Mutations in a nanobody designed against a B30.2/SPRY domain-containing protein from Otomorpha

Target sequence: MTSSATANVILDPNTGNPFLVLSSDGRSVRTETHSEFESKRNHHEYQKKYKHQYNGWTCVQATEGYNKGKHYWEVDVKGKNDWRIGVVKESAPREGFSKLNTATGYWTLRLQLGHLVALTEPVTKLNQAPPSKIGVHLDYEKGKLTFYDAENRKHIYTFEEEFRETVYPVFGTVETEKPLRII

Starting nanobody (VHH), numbered sequentially along the chain, as is the target: EVQLVESGGGLVQPGGSLRLSCAASGRNPNVFDMGWYRQAPGKGRELVAGIDIEIEISGYADSVKGRFTISRDNAKNTLYLQMNSLRPEDTAVYYCAFGNEIFFGGSTGFIAYWGQGTLVTVSS

A model of the two together, with the target as the first chain:
């Protein structure tokens, strides 16, 4: 119905933390299990390091970034107890365990164990029940990044920011069983 | 560069209480999430309770909810676990842990520092 307004967000495996397992279609991500980690341990030393690769936080960004226009995407997080979803600017840190909040160029919501927050500095606690599907709307020119509970058509949070560089959809998860999936 | 020292373990009867302490020293211990894990004989380490400093929440394993309380004293760099209504199945070595993802750290290597552990035995 409104698919012409929906961005085709594809995860960039070159940016993903090595502990992440991405689906072949680039739309699903989870963290590897202990068994998977053990079988891969000797292979990590042979992989190249890529620009913008996360090596601390288990995050990954999309291949396409935006520096203009309006973009909308949806993420299925049904059954998950932990995730991060939003955008990251081109120059933001990806290495180690740097803070991932508005002060460092991240505009993201986080869910952990039923607690939903916007990662502002200081953090903003949100009083909504955890959604099962997140809608994310970027209006680059107006400097608005808005999050919705897409199933219930309810507003969650809006970041207001003067964007000055390309921003990329970014996703984080620590769970091994329940993937995060871009619709 | 963080060192963690647990204390407060011991032998206690079922229904009793203990308070565990974890003294943290070294560089910037307050930048980490923090928690308690335990390991019963012949089993892996499991999360008991944790504090996530980014989103400012405390979380508990289902098996201890309502009985255990995690807290911290930032002035003393000390993490506590108040354990009430102890049961024989709570018998384990209890470890203080500091890391970046305290609730999910046991399977992915997110824990940066472990203490040496303190034994809690719950027995008649």
């Amino acid at each position: 119905m409104t698919s012409s307004a929906t961005a085709n967000v594809i995860l960039d495996p070159n940016t993903g933390n090595p502990f992440l397992v991405l689906s072949s279609d680039g739309r699903s991500v989870r963290t590897e299990t202990h068994s998977e980690f053990e079988s891969k341990r000797n292979h990590h030393e042979y992989q190249k390091k890529y620009k913008h690769q996360y090596n601390g936080w288990t995050c990954v960004q999309a291949t396409e970034g935006y520096n203009k226009g309006k973009h909308y995407w949806e993420v299925d997080v049904k059954g998950k107890n932990d995730w991060r979803i939003g955008v990251v600017k081109e120059s933001a840190p990806r290495e180690g365990f740097s803070k991932l909040n508005t002060a460092t160029g991240y505009w993201t919501l986080r869910l952990q164990l039923g607690h939903l927050v916007a990662l502002t500095e200081p953090v903003t606690k949100l009083n909504q029940a955890p959604p099962s599907k997140i809608g994310v709307h970027l209006d680059y020119e107006k400097g608005k990044l808005t999050f919705y509970d897409a199933e219930n058509r309810k507003h969650i949070y809006t970041f207001e920011e003067e964007f000055r560089e390309t921003v990329y959809p970014v996703f984080g998860t620590v769970e091994t069983e329940k993937p995060l999936r871009i619709i | 560069e963080v060192q963690l020292v647990e204390s407060g373990g011991g032998l206690v009867q079922p229904g009793g209480s203990l308070r565990l302490s974890c003294a943290a020293s070294g560089r910037n211990p307050n930048v980490f999430d923090m928690g308690w894990y335990r390991q019963a004989p012949g089993k892996g380490r499991e999360l008991v309770a944790g504090i996530d400093i980014e989103i400012e929440i405390s979380g508990y394993a289902d098996s201890v909810k309502g009985r255990f309380t995690i807290s911290r004293d930032n002035a003393k760099n000390t993490l506590y676990l108040q354990m009430n209504s102890l049961r024989p199945e709570d018998t384990a070595v209890y470890y203080c842990a500091f890391g970046n993802e305290i609730f999910f750290g046991g399977s992915t290597g997110f824990i940066a520092y472990w203490g040496q552990g303190t034994l809690v035995t719950v027995s008649s």

All structures and outcomes below were computed, and none was confirmed by experiment.

1. The first mutant combined E54Q, I55Y and T108I with N100Y, and it ranked worse than its parent, the starting design. In CDR2, Glu54 had formed salt bridges with target Arg84 and Arg110, which neutral Gln54 lost. Tyr55 left the target's Gln112 and Val117 for Lys99, Leu119 and Val123 as the nanobody moved. In CDR3, Tyr100 kept the contact with target Phe97, and position 108 still made no lasting contact. The lost charge pairing may have mattered, but no mutation was isolated.

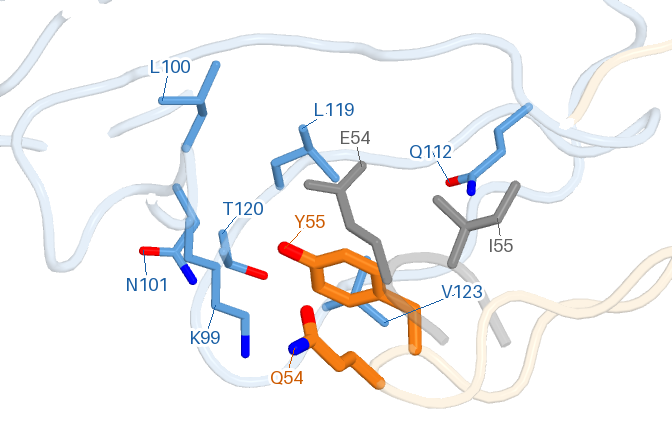
I55Y and E54Q near target Lys99, Gln112, Leu119 and Val123, with old side chains in gray, new ones in orange and target residues in blue. These views use one predicted model apiece and draw its polar contacts as dashes; the description keeps to bonds found in a majority of the models.

2. N100G lowered predicted affinity sharply. Asn100 had rested against Phe97 in a target loop, and with glycine the complex could not be modelled reliably. Removing the side chain probably cost that contact and may also have loosened CDR3.

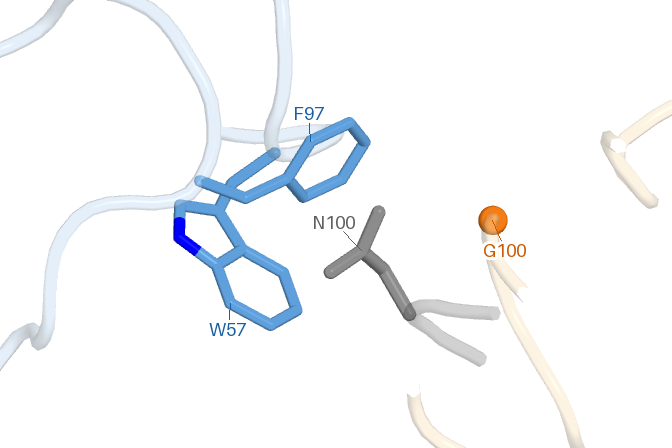
N100G with target Trp57 and Phe97.

3. With F104K, the nanobody was expected to be a much weaker binder. Phe104, in CDR3, had lain against the target loop residues Asp82 and Val174. Lysine kept only Val174 and formed no salt bridge with the nearby acidic residues. The binder shifted, and its Glu101 lost target Arg84. A flexible, charged chain was apparently a poor substitute for a flat ring.

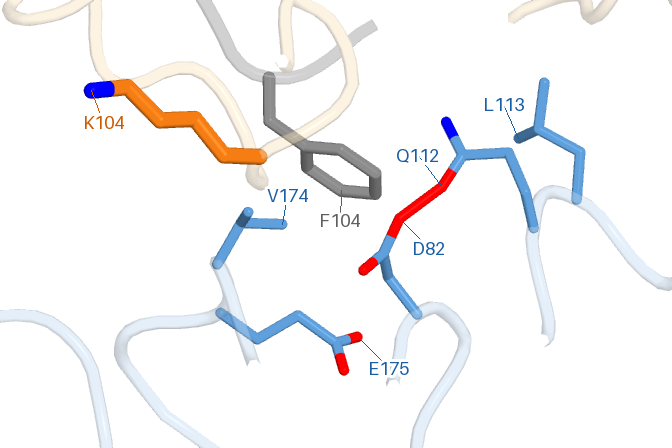
F104K with target Asp82, Leu113, Val174 and Glu175.

4. D52K, N100G, F104G and T108L together ranked far worse. In CDR2, Lys52 touched target Gln112 and Leu113 but gave up the salt bridge from Asp52 to Arg110. The glycines only grazed the target, and Leu108 made no stable contact. Since N100G had been very costly alone, the contribution of the charge reversal could not be judged.

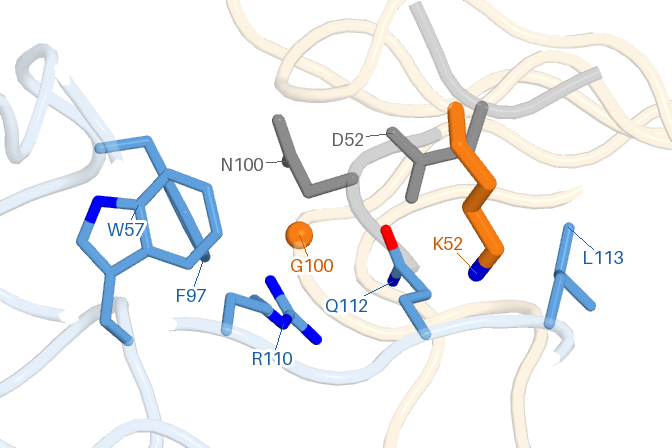
D52K and N100G with target Trp57, Phe97, Arg110, Gln112 and Leu113.

5. Predicted affinity was lower for F110P. Phe110, in CDR3, had covered target Thr58, Phe97 and Val174, whereas proline held none of them. The binder's Glu101 gained hydrogen bonds to target Thr58 but lost its salt bridge to Arg84. The new bonds evidently did not make up for the missing ring.

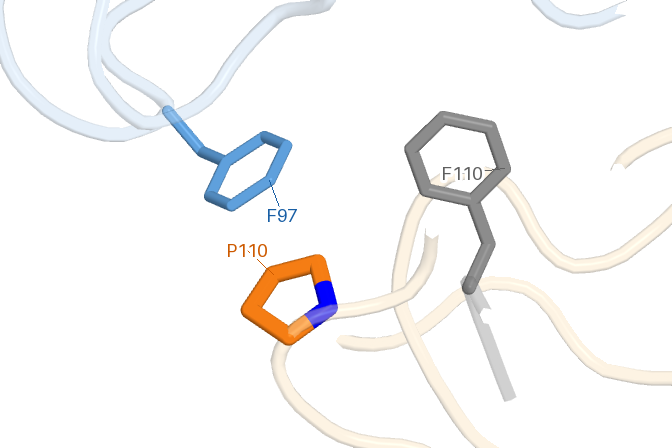
F110P with target Phe97, the old binder superimposed on the new pose.

6. N100K left the ranking essentially unchanged, and the parent was retained. Lys100 lay against target Phe97 as asparagine had, while nearby contacts were gained and lost. Set beside the glycine result, this suggested that the position needed a side chain to meet Phe97, but not specifically an amide.

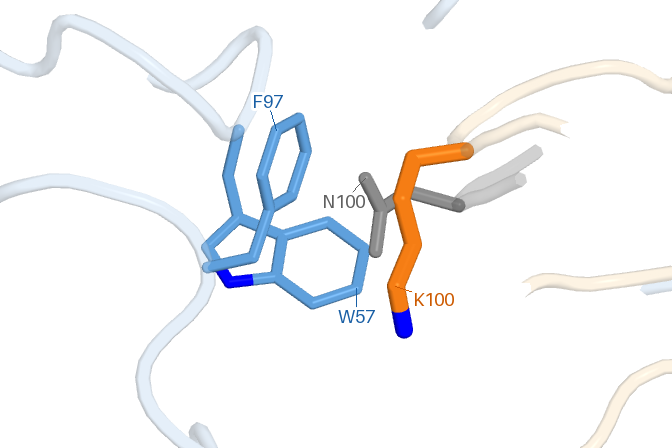
N100K with target Trp57 and Phe97.

7. The F110G mutant ranked worse. Like proline, glycine gave up target Thr58, Phe97 and Val174, and the binder's Glu101 again lost Arg84, this time with a change in binding orientation. That both rigid and flexible replacements fell short pointed to the missing aromatic side chain as the shared cause.

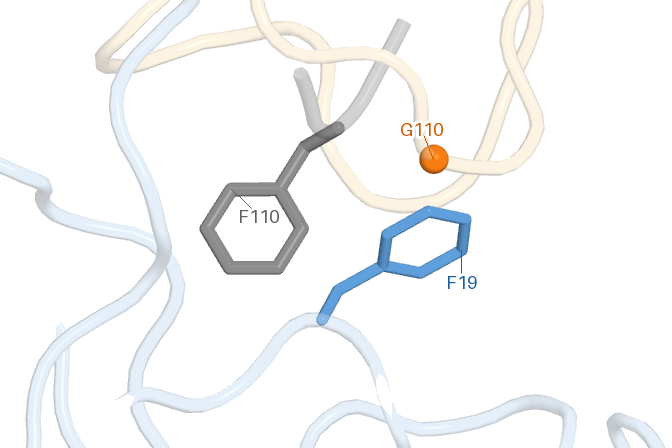
F110G with target Phe19, the old binder superimposed on the new pose.

8. Combining E56Y, I57F, N100S and F103W gave a much lower predicted affinity. In the parent, Glu56 had paired with target Lys125, Ile57 had touched Gln112, Leu113 and His115, and Phe103 had shared Gln112 and Leu113. The mutant had no dependable placement on the target. Crowding by larger rings and loss of the salt bridge were both plausible, but could not be separated from the change at position 100.

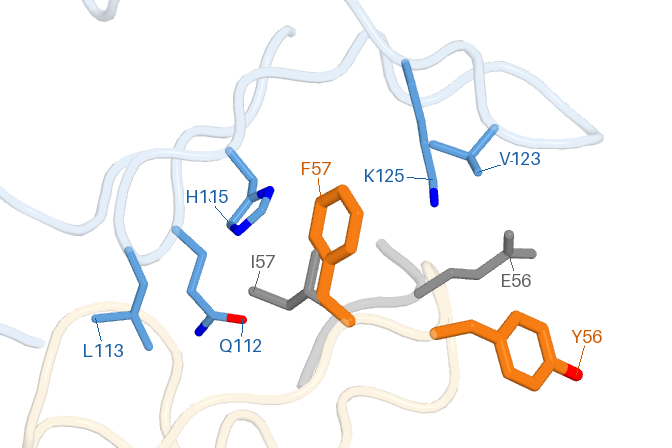
I57F and E56Y with target Gln112, Leu113, His115 and Lys125, the mutant superimposed on the parent's pose.

9. D52H was expected to bind more weakly than the parent. Histidine lost the salt bridge to target Arg110, although it hydrogen-bonded to Gln112 on the same stretch of chain and touched Leu113. The nanobody moved, and its Phe103 displaced Phe104 at target Val174. The bulkier ring may have been hard to accommodate without disturbing CDR3.

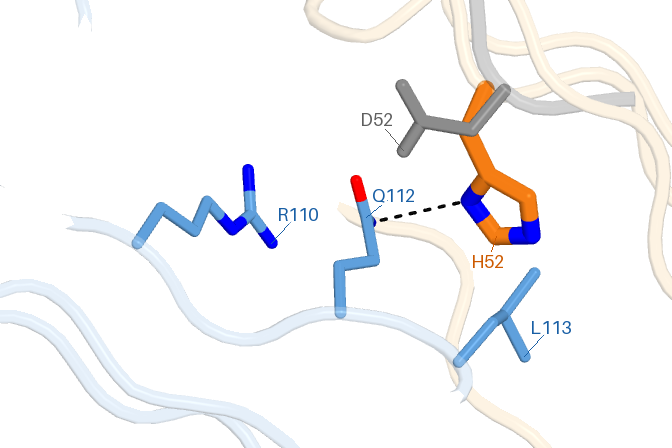
D52H with target Arg110, Gln112 and Leu113.

10. F104I ranked far worse. Isoleucine kept target Asp82 and Val174 and added Glu175, while the binder's Ile57 lost Gln112 and its Phe110 traded Phe97 for Thr31. These contacts did not explain so large a drop. Together with F104K, the result suggested a need for aromatic shape that hydrophobicity alone did not meet.

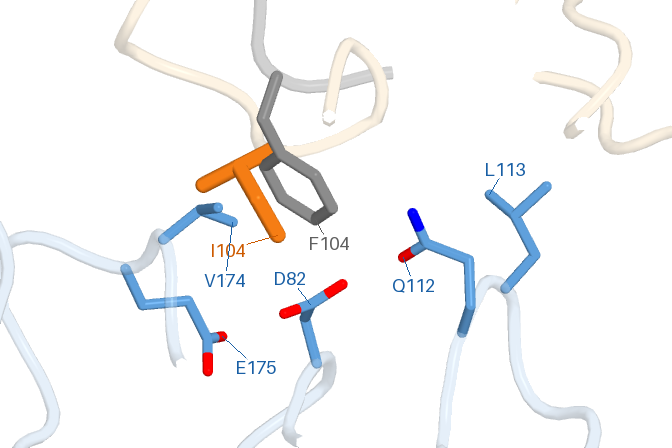
F104I with target Asp82, Leu113, Val174 and Glu175.

11. A mutant carrying I57L, F103L, S107D and F110S was expected to be a far weaker binder. No trustworthy complex emerged, so new contacts could not be assigned. Ile57 and Phe103 had flanked target Gln112 and Leu113, and Ser107 had only brushed His34. Removal of Phe110, already unfavorable in single mutants, probably contributed.

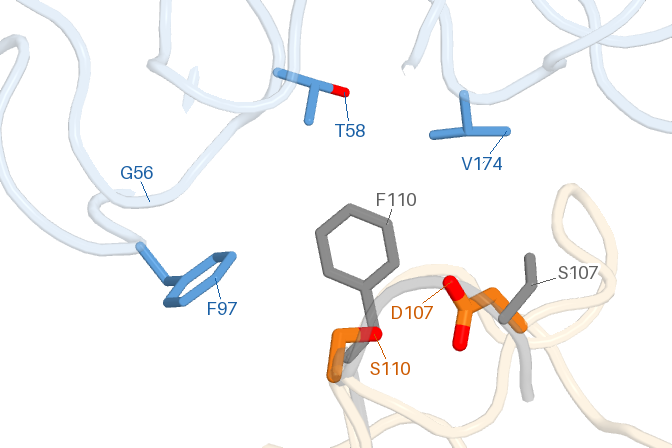
F110S and S107D with target Thr58, Phe97 and Val174, the mutant superimposed on the parent's pose.

12. D52G ranked better and became the new parent. Glycine gave up the salt bridge to target Arg110 and made only faint contact with Gln112 and Leu113. Around it, the binder's Asp33 gained a hydrogen bond to Gln112, Ser58 gained a backbone hydrogen bond to His115, and Ile57 reached Lys125. The salt bridge was therefore dispensable. Removing the carboxylate, without adding the bulk of histidine, may have let neighboring residues settle against the target.

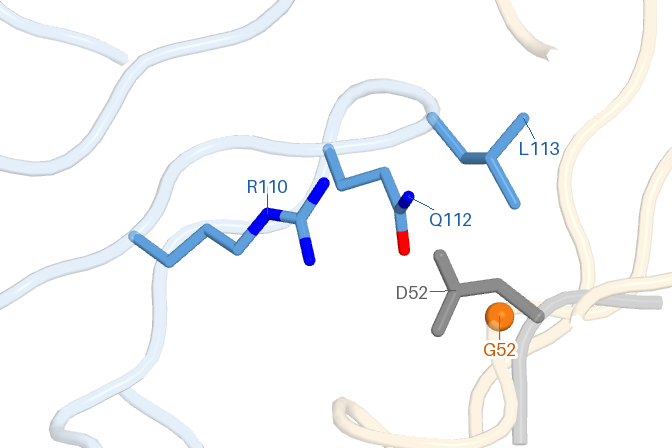
D52G with target Arg110, Gln112 and Leu113.

13. D33V, N100P, F104Y and T108V raised predicted affinity, and all were carried forward. In CDR1, Val33 lost the hydrogen bond to target Gln112. Pro100 kept the contacts with Trp57 and Phe97, perhaps while stiffening CDR3. Phe104 had touched Asn81 and Leu113, whereas Tyr104 lay along Asn81, Val174 and Glu175, and Val108 also reached Val174. As the nanobody reoriented, its Asn30 met target Phe97 and its Phe32 met Trp57, while Glu54 lost both arginine salt bridges. Broader nonpolar contact may have outweighed the lost polar bonds, although no single mutation could be credited.

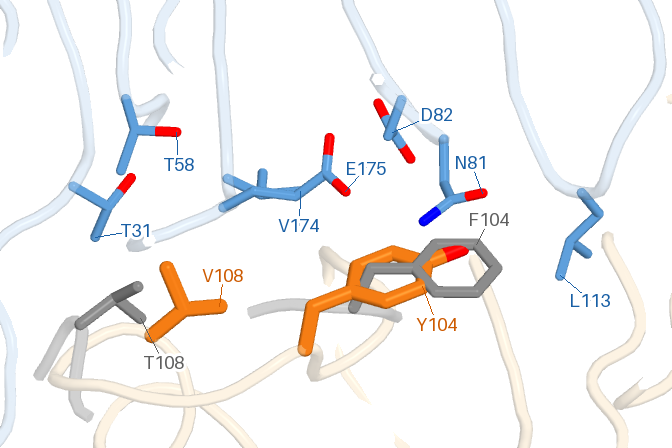
F104Y and T108V with target Asn81, Asp82, Leu113, Val174 and Glu175.

14. Y104G ranked far below the new parent. Glycine lost target Asn81 and retained only marginal contact with Val174 and Glu175. Elsewhere in CDR3, Ile102 came away from target Leu113 and Ile111 from Phe19. In line with the lysine and isoleucine results, the ring appeared important, possibly supporting the rest of the loop as well as covering the target.

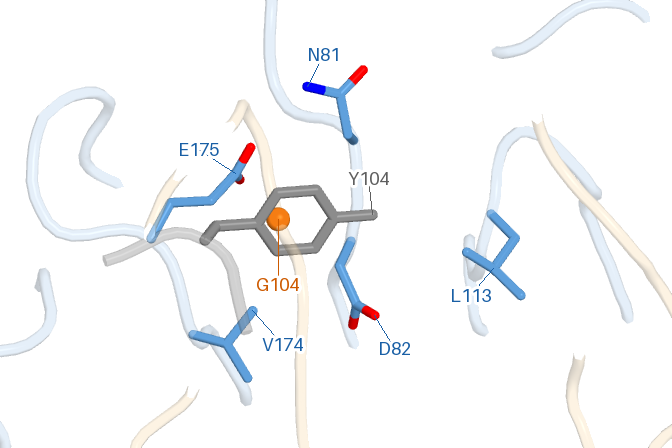
Y104G with target Asn81, Asp82, Leu113, Val174 and Glu175.

15. The G52N mutant was expected to be a stronger binder and replaced the parent. Glycine had only skimmed target Leu113, whereas Asn52 hydrogen-bonded to Gln112, and the binder's Ile57 gained contact with Lys125. Histidine had also bonded to Gln112, in an earlier background, yet ranked worse. Asparagine probably suited the site because it offered that bond from a compact, uncharged side chain.

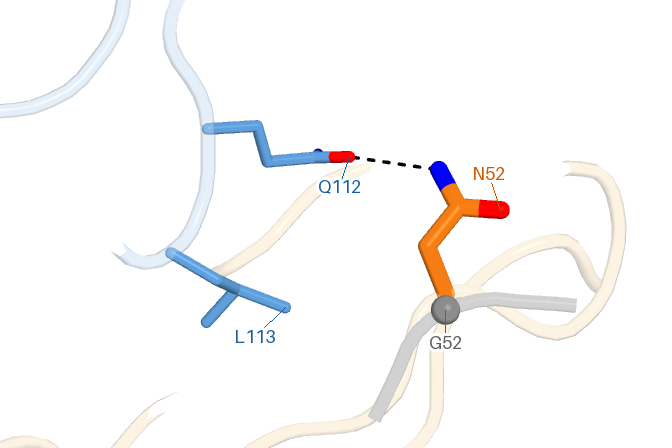
G52N with target Gln112 and Leu113.

16. Predicted affinity fell with E56D, G59L, G106S and S107N. Asp56 kept a backbone hydrogen bond to target Lys125 and added a salt bridge, Leu59 reached Gln112 and Leu113, and Ser106 hydrogen-bonded to Thr176. However, Asn107 lost the contact with Phe19 and the hydrogen bond to Glu32 that serine had made. In the altered orientation, the binder's Ile57 left Gln112 and Leu113, and Glu54 lost the salt bridge it had by then formed with Lys99. The new contacts seemed to come at the expense of established ones, with no single mutation identifiable as the cause.

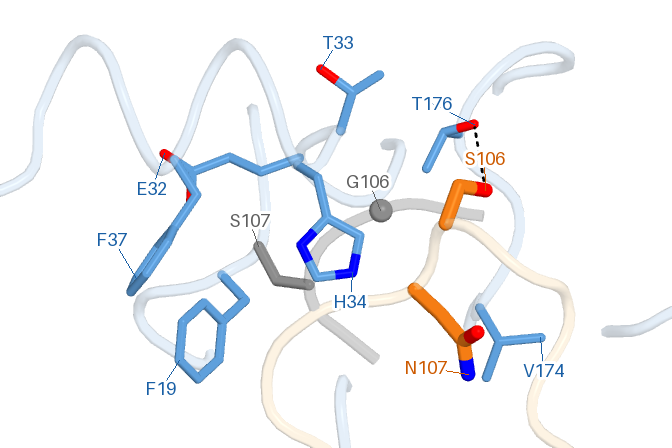
S107N and G106S with target Phe19, Glu32, His34, Val174 and Thr176.

17. E101P ranked worse. Glu101, in CDR3, had touched target Trp57 and Val174 and paired with Arg110, despite lying near the like-charged Asp82. Proline kept Trp57, reached Phe97 and made backbone hydrogen bonds to Arg110 and Gln112, but the salt bridge was gone. The binder shifted, pulling its Phe32 off Trp57 and Phe97. The charge pair was probably worth more than relief from repulsion, although a second consecutive proline may also have distorted the loop.

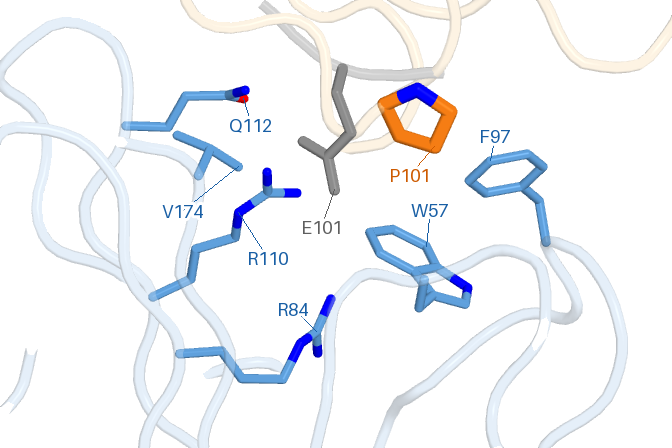
E101P with target Trp57, Phe97, Arg110, Gln112 and Val174.

18. G50L was expected to be a weaker binder. Leu50, in CDR2, pressed against target Leu113, which glycine had hardly reached. The nanobody again moved, and its Ile57 lost Leu113, Phe32 lost Phe97 and Glu54 lost Lys99. The added bulk seemed to compete for a surface that was already occupied.

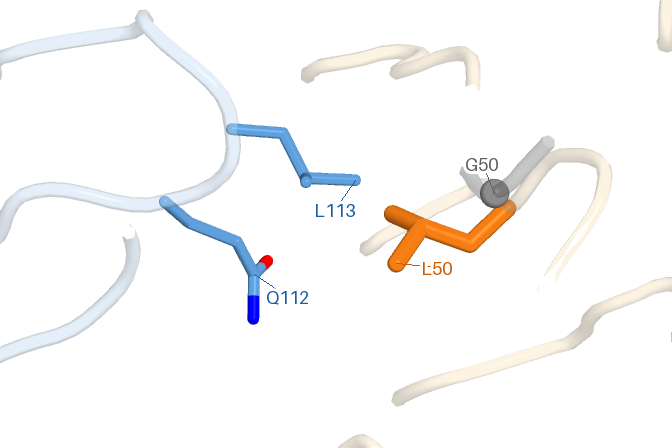
G50L with target Gln112 and Leu113.

The best design was mutant 15, which differed from the start by D33V, D52N, N100P, F104Y and T108V. It ranked far better than the starting nanobody, and its interface was predicted with confidence.

Final sequence: EVQLVESGGGLVQPGGSLRLSCAASGRNPNVFVMGWYRQAPGKGRELVAGINIEIEISGYADSVKGRFTISRDNAKNTLYLQMNSLRPEDTAVYYCAFGPEIFYGGSVGFIAYWGQGTLVTVSS

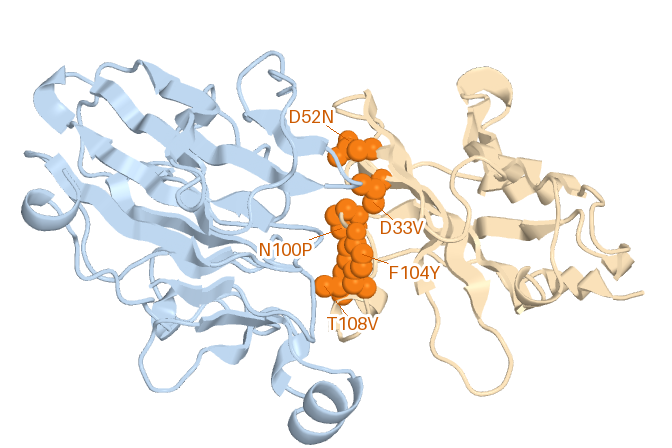
The whole final complex, with the target in pale blue, the binder in pale orange and side chains that differ from the start as orange spheres.

Overall, the predictions favored a binder whose CDR3 spread over the target's loops. The clearest preference was for an aromatic ring at binder position 104, against target Asn81, Asp82, Val174 and Glu175. Position 100 needed a side chain facing Trp57 and Phe97, a patch shared with the binder's Phe32, and asparagine, lysine and proline were all accommodated. Phenylalanine was preferred at 110, although this was tested only in the starting design, before the ring moved to target His34 and Phe37. Glutamate at 101, paired with target Arg110, was favored over proline.

In CDR2, the predictions favored a small, neutral residue at 52, best of all an asparagine bonded to target Gln112, and glycine over leucine at 50. The final design also placed Ile57 across target Gln112, Leu113, His115 and Lys125, Glu54 against Lys99, and Ser107 in CDR3 against Phe19 and Glu32, but these binder positions were varied only in combinations. The changes to avoid were glycine at 100, loss of the rings at 104 or 110, and extra bulk at 50 or 52, where new contacts tended to displace existing ones.